Shaping a minibinder for ribosomal protein bL21

How does a helical protein hold on to a surface made largely of strands, where greasy side chains lie among charged ones and exposed backbone groups? Covering the greasy parts sheds water favorably, but every polar group buried along the way needs a new partner. That is the problem at this site on bL21, a protein of the bacterial large ribosomal subunit.

Here is the target: MFAVIKTGGKQYSVTAGDTITVMALEGAAGDKITFDEVLFVGAEGSAKIGAPLVAGASVTGEIAEQARSPKTLSFKKRRRQNSKRKRGHRQDLTIVRITGIEAGA

And here is our starting minibinder, 73 residues long: SHHDEEEEAGLSPEMKETIERIVEVMVKRARKKGRSKERVIRMMRRIAREDFPSPLARRVIAKAERAIRRLMQ

The two are predicted to dock like this:
């Protein structure tokens, strides 16, 4: 069974046992999470494309790690030097292990 | 050359991306199971016709078939 989910404005093709890296989600390593924006679900001999979502479908996962993106490798350029940034230049990411896919009605 | 491209023009950018993701996973599974490109195309046509009304189904099929042919040359 496989699915396409949308989270953090991005789409991911997943099957059970996959590990995906998504934009930061709340939680700690070991926490169960559910993705309810499912755009497609498929299995042997059956499939459903959402319009835009597949009603009743969900994808379950477990947070494997809360991580940070690699450092931005942008070199300082004149345009960048005209603005101050106080924020860290890493984005928070969540590594999720996909544990199950439930087809909707 | 093909009417397939004209039929795709009615799909939103988000729907086009979703179709690409669907095709990617269907092709990956087909390779693991040794299924032919023609079987994948047949499956995609059936899915689209079951899930969408005829005008939209044709647009989805056109986009999906082009992606399948590209990935399974």
């Amino acid at each position: 069974m496989f699915a396409v989910i949308k989270t953090g404005g991005k789409q991911y093709s997943v099957t059970a046992g996959d590990t995906i890296t998504v934009m930061a989600l709340e939680g700690a390593a070991g926490d169960k999470i559910t993705f309810d924006e499912v755009l497609f679900v498929g299995a042997e001999g059956s499939a459903k494309i959402g319009a835009p979502l597949v009603a009743g479908a969900s994808v379950t996962g477990e947070i494997a790690e809360q991580a940070r993106s690699p450092k931005t490798l942008s070199f300082k350029k004149r345009r960048r030097q005209n603005s101050k940034r106080k924020r860290g230049h890493r984005q928070d990411l969540t590594i999720v292990r996909i544990t199950g896919i439930e087809a909707g009605a | 050359s093909h009417h397939d491209e004209e039929e795709e023009a009615g799909l939103s950018p988000e729907m086009k991306e979703t179709i690409e993701r669907i095709v990617e996973v269907m092709v990956k599974r087909a390779r693991k199971k040794g299924r032919s490109k023609e079987r994948v195309i047949r499956m995609m046509r059936r899915i689209a016709r079951e899930d969408f009304p005829s005008p939209l189904a044709r647009r989805v099929i056109a986009k999906a078939e082009r992606a399948i042919r590209r990935l399974m040359q």

All the structures and binding effects we discuss are computed predictions, and none has been measured. The binder meets the target with its first two helices and nearby loops. We build each mutant on the current lead, meaning the best design so far, and judge it against that lead.

With E14R, in the first helix, the binder is predicted to grip the target far worse. The original Glu14 forms a salt bridge with the target's Lys6, while the mutant has no reliable bound structure. A likely cause is that arginine brings a positive charge up to that lysine, turning attraction into repulsion.

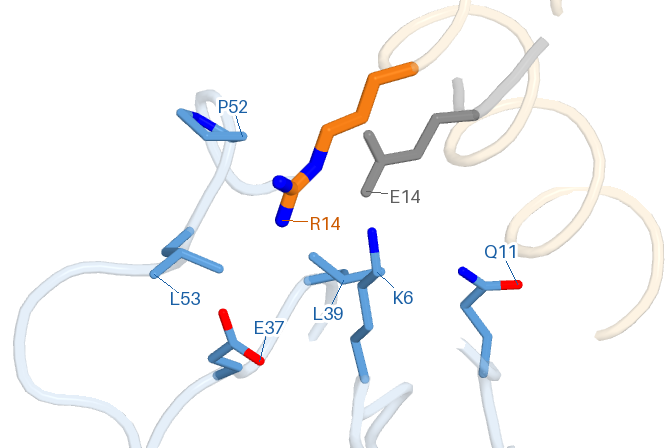
E14R near target Lys6, Gln11 and Pro52, with the old side chain gray, the new one orange and target residues blue. Each close-up shows one of several predicted models, with close polar atoms joined by dashes; the text goes by what most predictions agree on, which may be fewer bonds.

D51F, in the second helix, appears to impair predicted binding. Asp51 rests against target Lys48 and Ile49 and hydrogen-bonds to the backbone of Ile49. The mutant cannot be placed with confidence, but a phenyl ring cannot make such a bond and may leave that backbone without a partner.

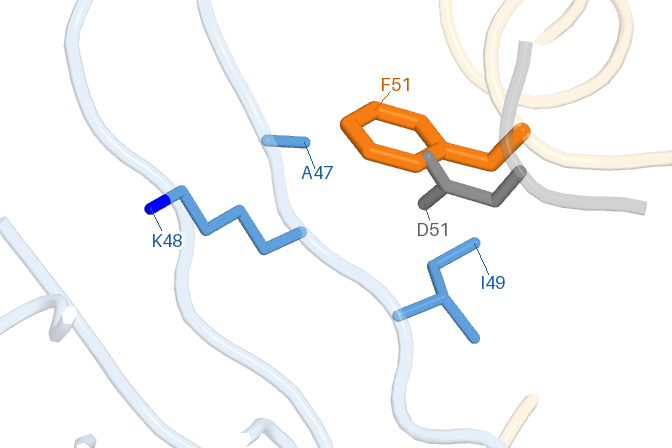
D51F beside target Ala47, Lys48 and Ile49.

One would expect the R35G mutant to bind about as tightly as the current lead. Arg35, in the loop between the helices, forms a salt bridge with target Glu44, and glycine keeps no lasting contact. The bridge seems to add little, perhaps because water solvates both charges well. We keep the starting design.

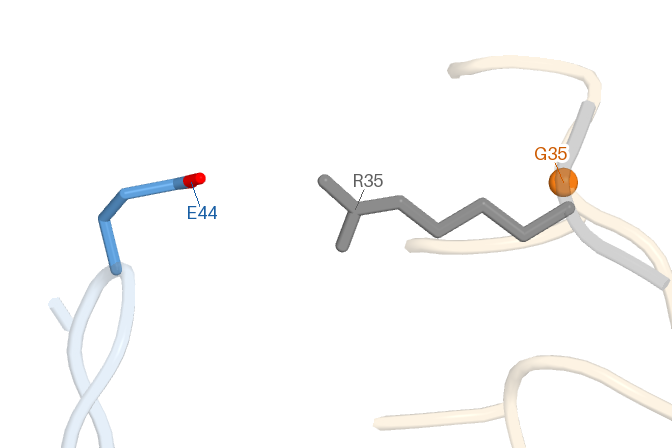
R35G next to target Glu44.

With D51L, the modelled grip on the target is worse. Leucine branches much as aspartate does, but has no oxygen to offer the backbone of target Ile49. Its placement is uncertain, so we can only infer that a similar shape is not enough here.

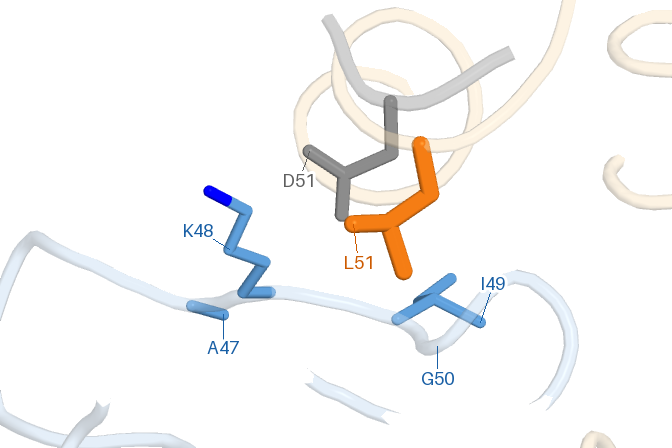
D51L laid onto the earlier design's pose, by target Ala47, Lys48, Ile49 and Gly50.

Together, I22V and D51Y appear to weaken computed binding. Ile22, in the first helix, nestles against target Phe40 and Ile49, and valine is a carbon shorter. Tyrosine puts a bulky ring where Asp51 meets the target backbone. No dependable complex emerges, and either mutation could be responsible.

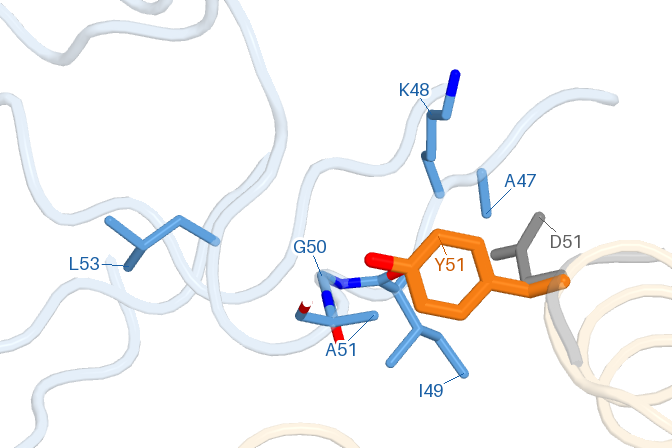
D51Y superimposed on the earlier pose, near target Ala47, Lys48 and Ile49.

We would expect the R46K mutant to bind just about as tightly as the current lead. Arg46, in the second helix, only grazes target Gly45. Lysine makes no persistent contact, and the binder's Asp51 also loses its packing against target Ile49. Swapping one positive side chain for another at this fringe seems to matter little, and we leave the mutation behind.

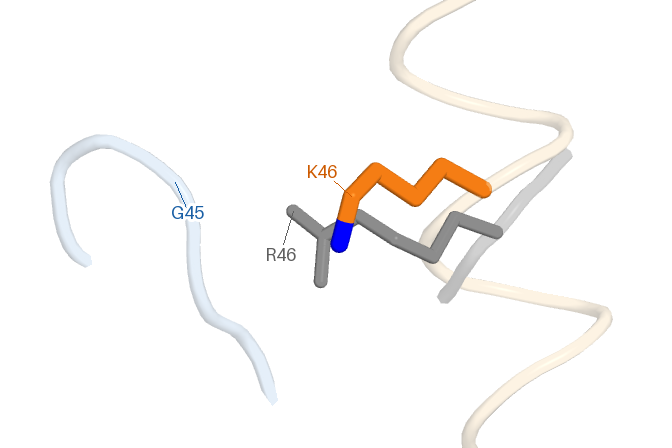
R46K near target Gly45.

With T18S and V25S, both in the first helix, the binder is predicted to hold on far more weakly. Thr18 hydrogen-bonds to target Gln11 through both side chain and backbone and touches Leu39, while Val25 lies against target Phe2. The bound arrangement is unresolved, but serine removes nonpolar surface at both positions, which plausibly loosens the helix's fit. We cannot apportion the loss.

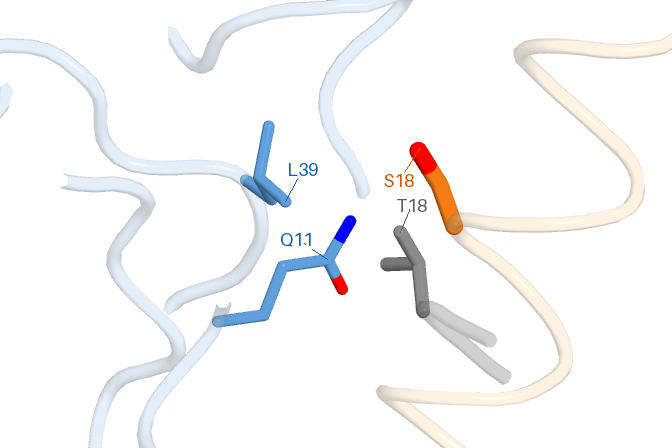
T18S with target Gln11 and Leu39.

I22L appears to impair binding in the prediction. Leucine is as large and about as greasy as isoleucine, yet the fit against target Phe40 and Ile49 gives way to a poorly defined complex. Since only the branch point moves, this part of the target seems sensitive to shape.

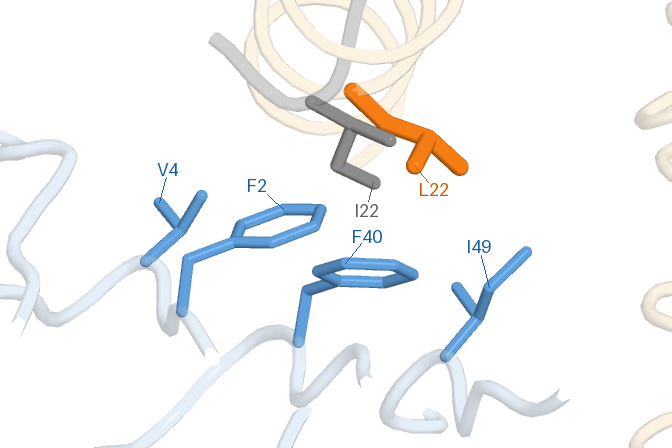
I22L among target Phe2, Val4, Phe40 and Ile49.

One would expect a mutant combining I22L and D51V to bind far more weakly than the current lead. Again we have no trustworthy structure. The drop is larger than with I22L alone, which suggests that valine adds its own cost, perhaps by giving up the hydrogen bond from Asp51 to the backbone of target Ile49.

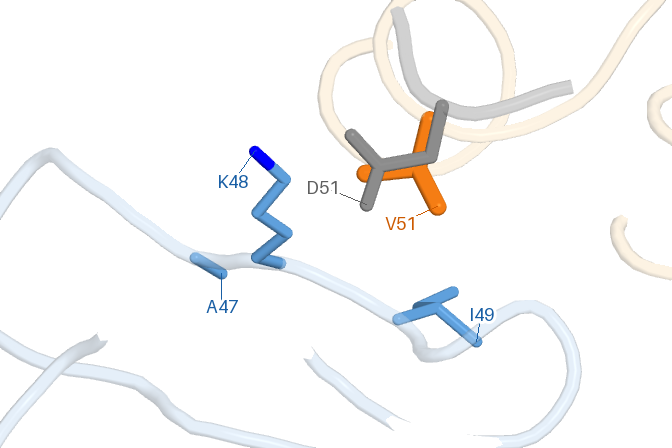
D51V overlaid on the earlier pose, beside target Ala47, Lys48 and Ile49.

With V25S and R35E, the computed grip is much worse. Serine offers target Phe2 less nonpolar surface than valine does, and glutamate puts a negative charge where Arg35 pairs with target Glu44. Glycine shows that losing this bridge is tolerable, but repulsion may be another matter. Without a settled structure or either single mutant, both explanations stay open.

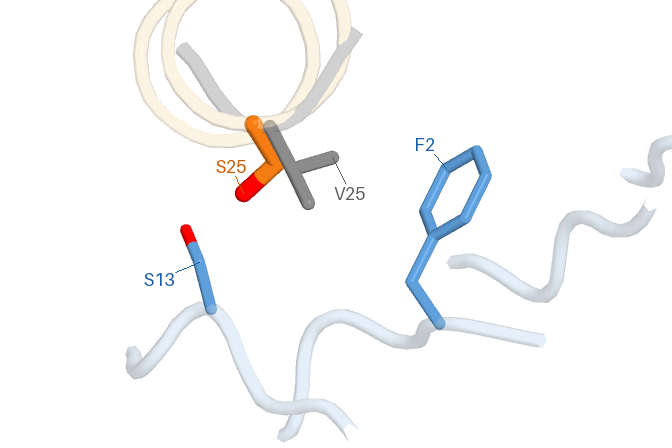
V25S laid onto the earlier pose, near target Phe2 and Ser13.

T18N with F52W appears to impair predicted binding severely. Asparagine is polar, but lacks the methyl group and geometry that Thr18 presents to target Leu39 and Gln11. Phe52, in the loop after the second helix, leans on target Ile49, where tryptophan may be too bulky. The new contacts cannot be assigned reliably, so these remain guesses.

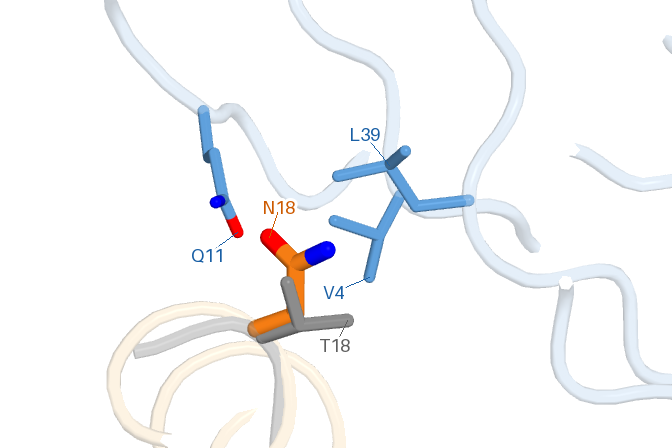
T18N superimposed on the earlier pose, with target Val4, Gln11 and Leu39.

We would expect I22Y to bind much more weakly than the current lead. Tyrosine brings a large ring and a hydroxyl to the spot where isoleucine meets target Phe40 and Ile49. No convincing complex forms in the model, possibly because the ring crowds this patch or the hydroxyl finds no partner.

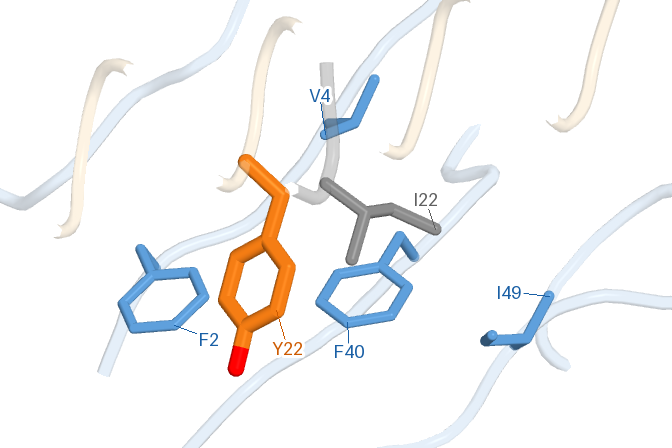
I22Y facing target Phe2, Val4, Phe40 and Ile49.

With M26F and D51N, the binder is predicted to grip the target far better. Met26, in the first helix, touches only Phe2 on the target, whereas Phe26 reaches Phe2, Phe40, Ala43 and Glu44, setting a ring among aromatic neighbors. Asn51 keeps the contacts of aspartate and adds a hydrogen bond to the backbone of target Ala47. An amide can both donate and accept hydrogen bonds, which should suit an exposed strand.

Elsewhere, the binder's Met43 now meets target Glu44 and its Arg46 hydrogen-bonds to that residue's backbone, while its Arg29 loses its packing against target Phe2. Both mutations have a plausible case, and we cannot credit either alone. The pair goes forward as the current lead.

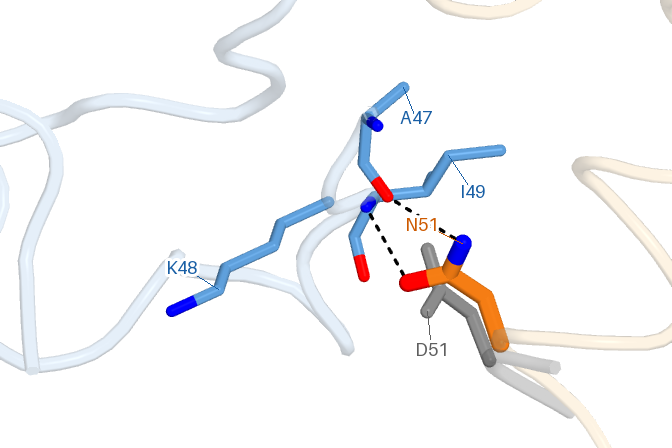
D51N alongside target Ala47, Lys48 and Ile49.

R21I, in the first helix, appears to improve modelled binding. In the current lead, Arg21 touches target Val4 and hydrogen-bonds to the backbone of Gln11. Isoleucine gives up that bond but sits against Val4, Gln11 and Ser13. A compact hydrophobic side chain probably covers these strands at less cost than a long, charged one. R21I joins M26F and D51N in the current lead.

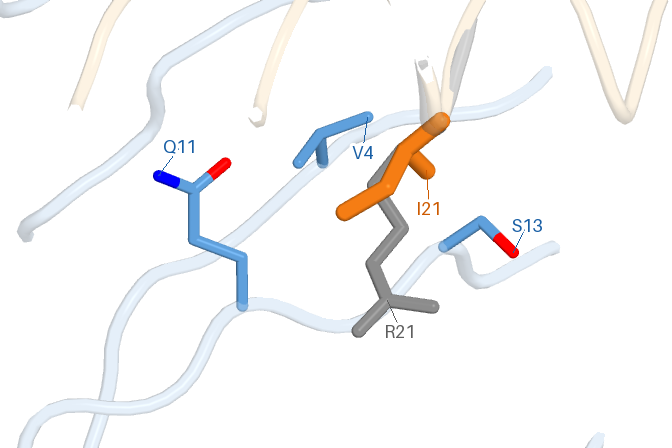
R21I with target Val4, Gln11 and Ser13.

One would expect the mutant carrying E17L and F52V to bind more weakly than the current lead. Leu17, in the first helix, rests on target Gln11 just as glutamate does. Val52, however, loses the contact that phenylalanine makes with target Ile49. That makes the shorter loop residue the likelier cause, though the pair does not isolate it.

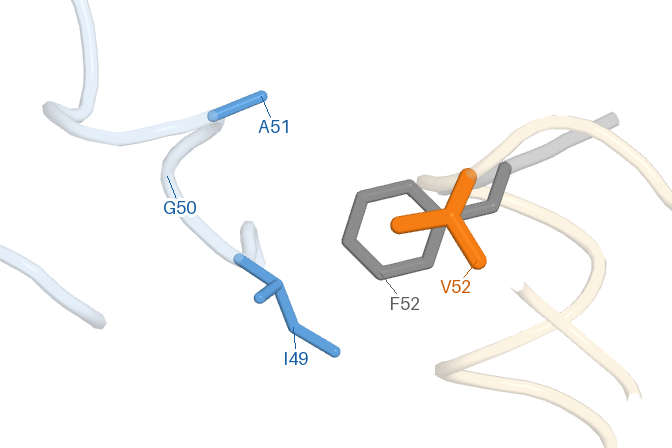
F52V near target Ile49, Gly50 and Ala51.

With E14I and R29E, the predicted grip is about the same. Ile14 loses the salt bridge to target Lys6, keeps a backbone hydrogen bond to Gln11 and gains contact with Pro52. At the far end of the first helix, Arg29 only brushes target Met1, Phe2 and Thr15, and glutamate holds none of them. New packing may offset the lost bridge, which fits the idea that E14R suffers from repulsion. Neither mutation is kept.

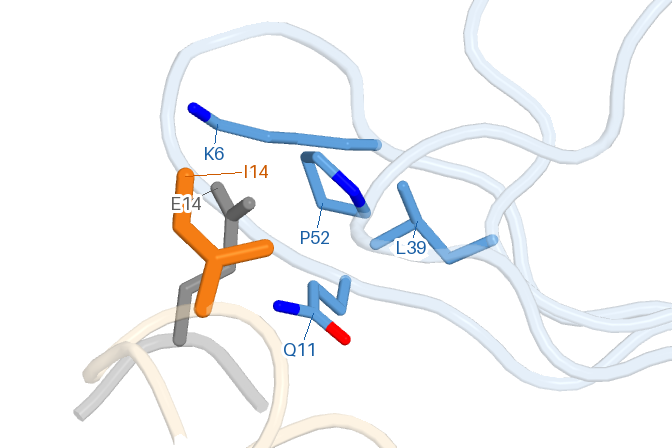
E14I among target Lys6, Gln11, Leu39 and Pro52.

I22S with R35M appears to weaken computed binding greatly. Ser22 still touches target Phe40, while Met35 loses the bridge to target Glu44. The whole binder shifts: its Met15 meets target Ala51 and its Arg29 meets Phe2, but its Glu14 and Thr18 lose their hydrogen bonds to target Gln11. Since the starting design tolerates R35G, we may suspect that the small, polar serine fails to hold the helix in place.

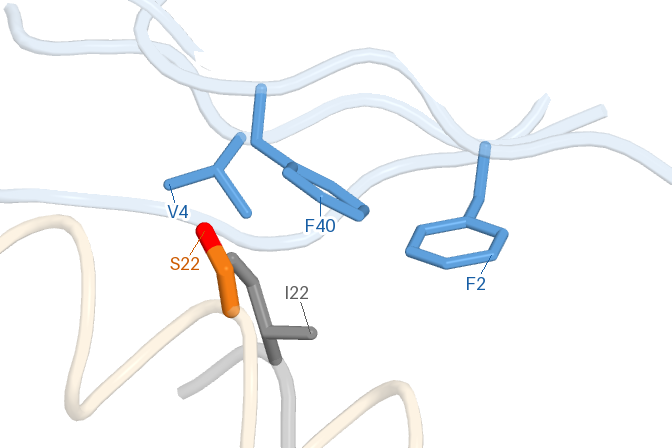
I22S beside target Phe2, Val4 and Phe40.

We would expect E14W with T18L to bind less tightly than the current lead. Both positions keep their backbone hydrogen bonds to target Gln11, and Leu18 touches target Val4 as well as Leu39. But the salt bridge to target Lys6 is gone, as is the threonine side chain's bond to Gln11. The added nonpolar surface apparently does not repay these combined losses.

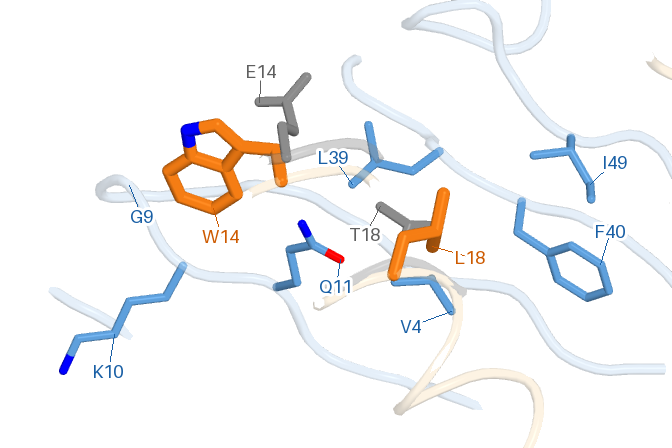
T18L and E14W near target Val4, Lys10, Gln11 and Leu39.

Our best design overall therefore carries R21I, M26F and D51N. It is predicted to bind far better than the start, with a confidently modelled interface.

Here is its sequence: SHHDEEEEAGLSPEMKETIEIIVEVFVKRARKKGRSKERVIRMMRRIARENFPSPLARRVIAKAERAIRRLMQ

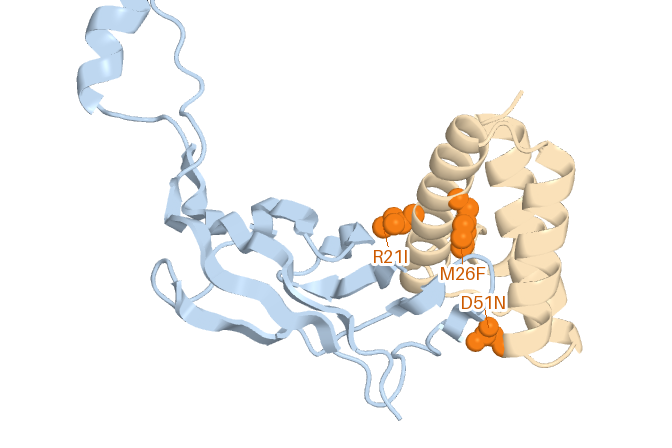
The whole final complex, with the target pale blue, the binder pale orange and the side chains that differ from the start as orange spheres.

So what does this target want? The predictions favor a hydrophobic face on the binder's first helix, with Ile21 over target Val4, Ile22 against Phe40, Val25 against Phe2, and Phe26 spanning both target rings. Shape matters at position 22, where leucine and tyrosine each lower predicted binding, and every mutant with serine at 22 or 25 fares badly, though always alongside another mutation. Further along the binder, Ile47 and the ring of Phe52 cover target Ile49.

Around that face, the predictions favor small polar side chains with well-matched partners: Thr18 for target Gln11, and Asn51, introduced together with Phe26, for the backbone of target Ala47 and Ile49. They argue against greasy or aromatic residues at binder position 51, and against a positive charge at position 14, next to target Lys6. The binder's arginines at 29, 35 and 46 look more negotiable in the designs where they are varied. Above all, the predictions favor closely fitted nonpolar side chains, flanked by hydrogen bonds to the target's strands.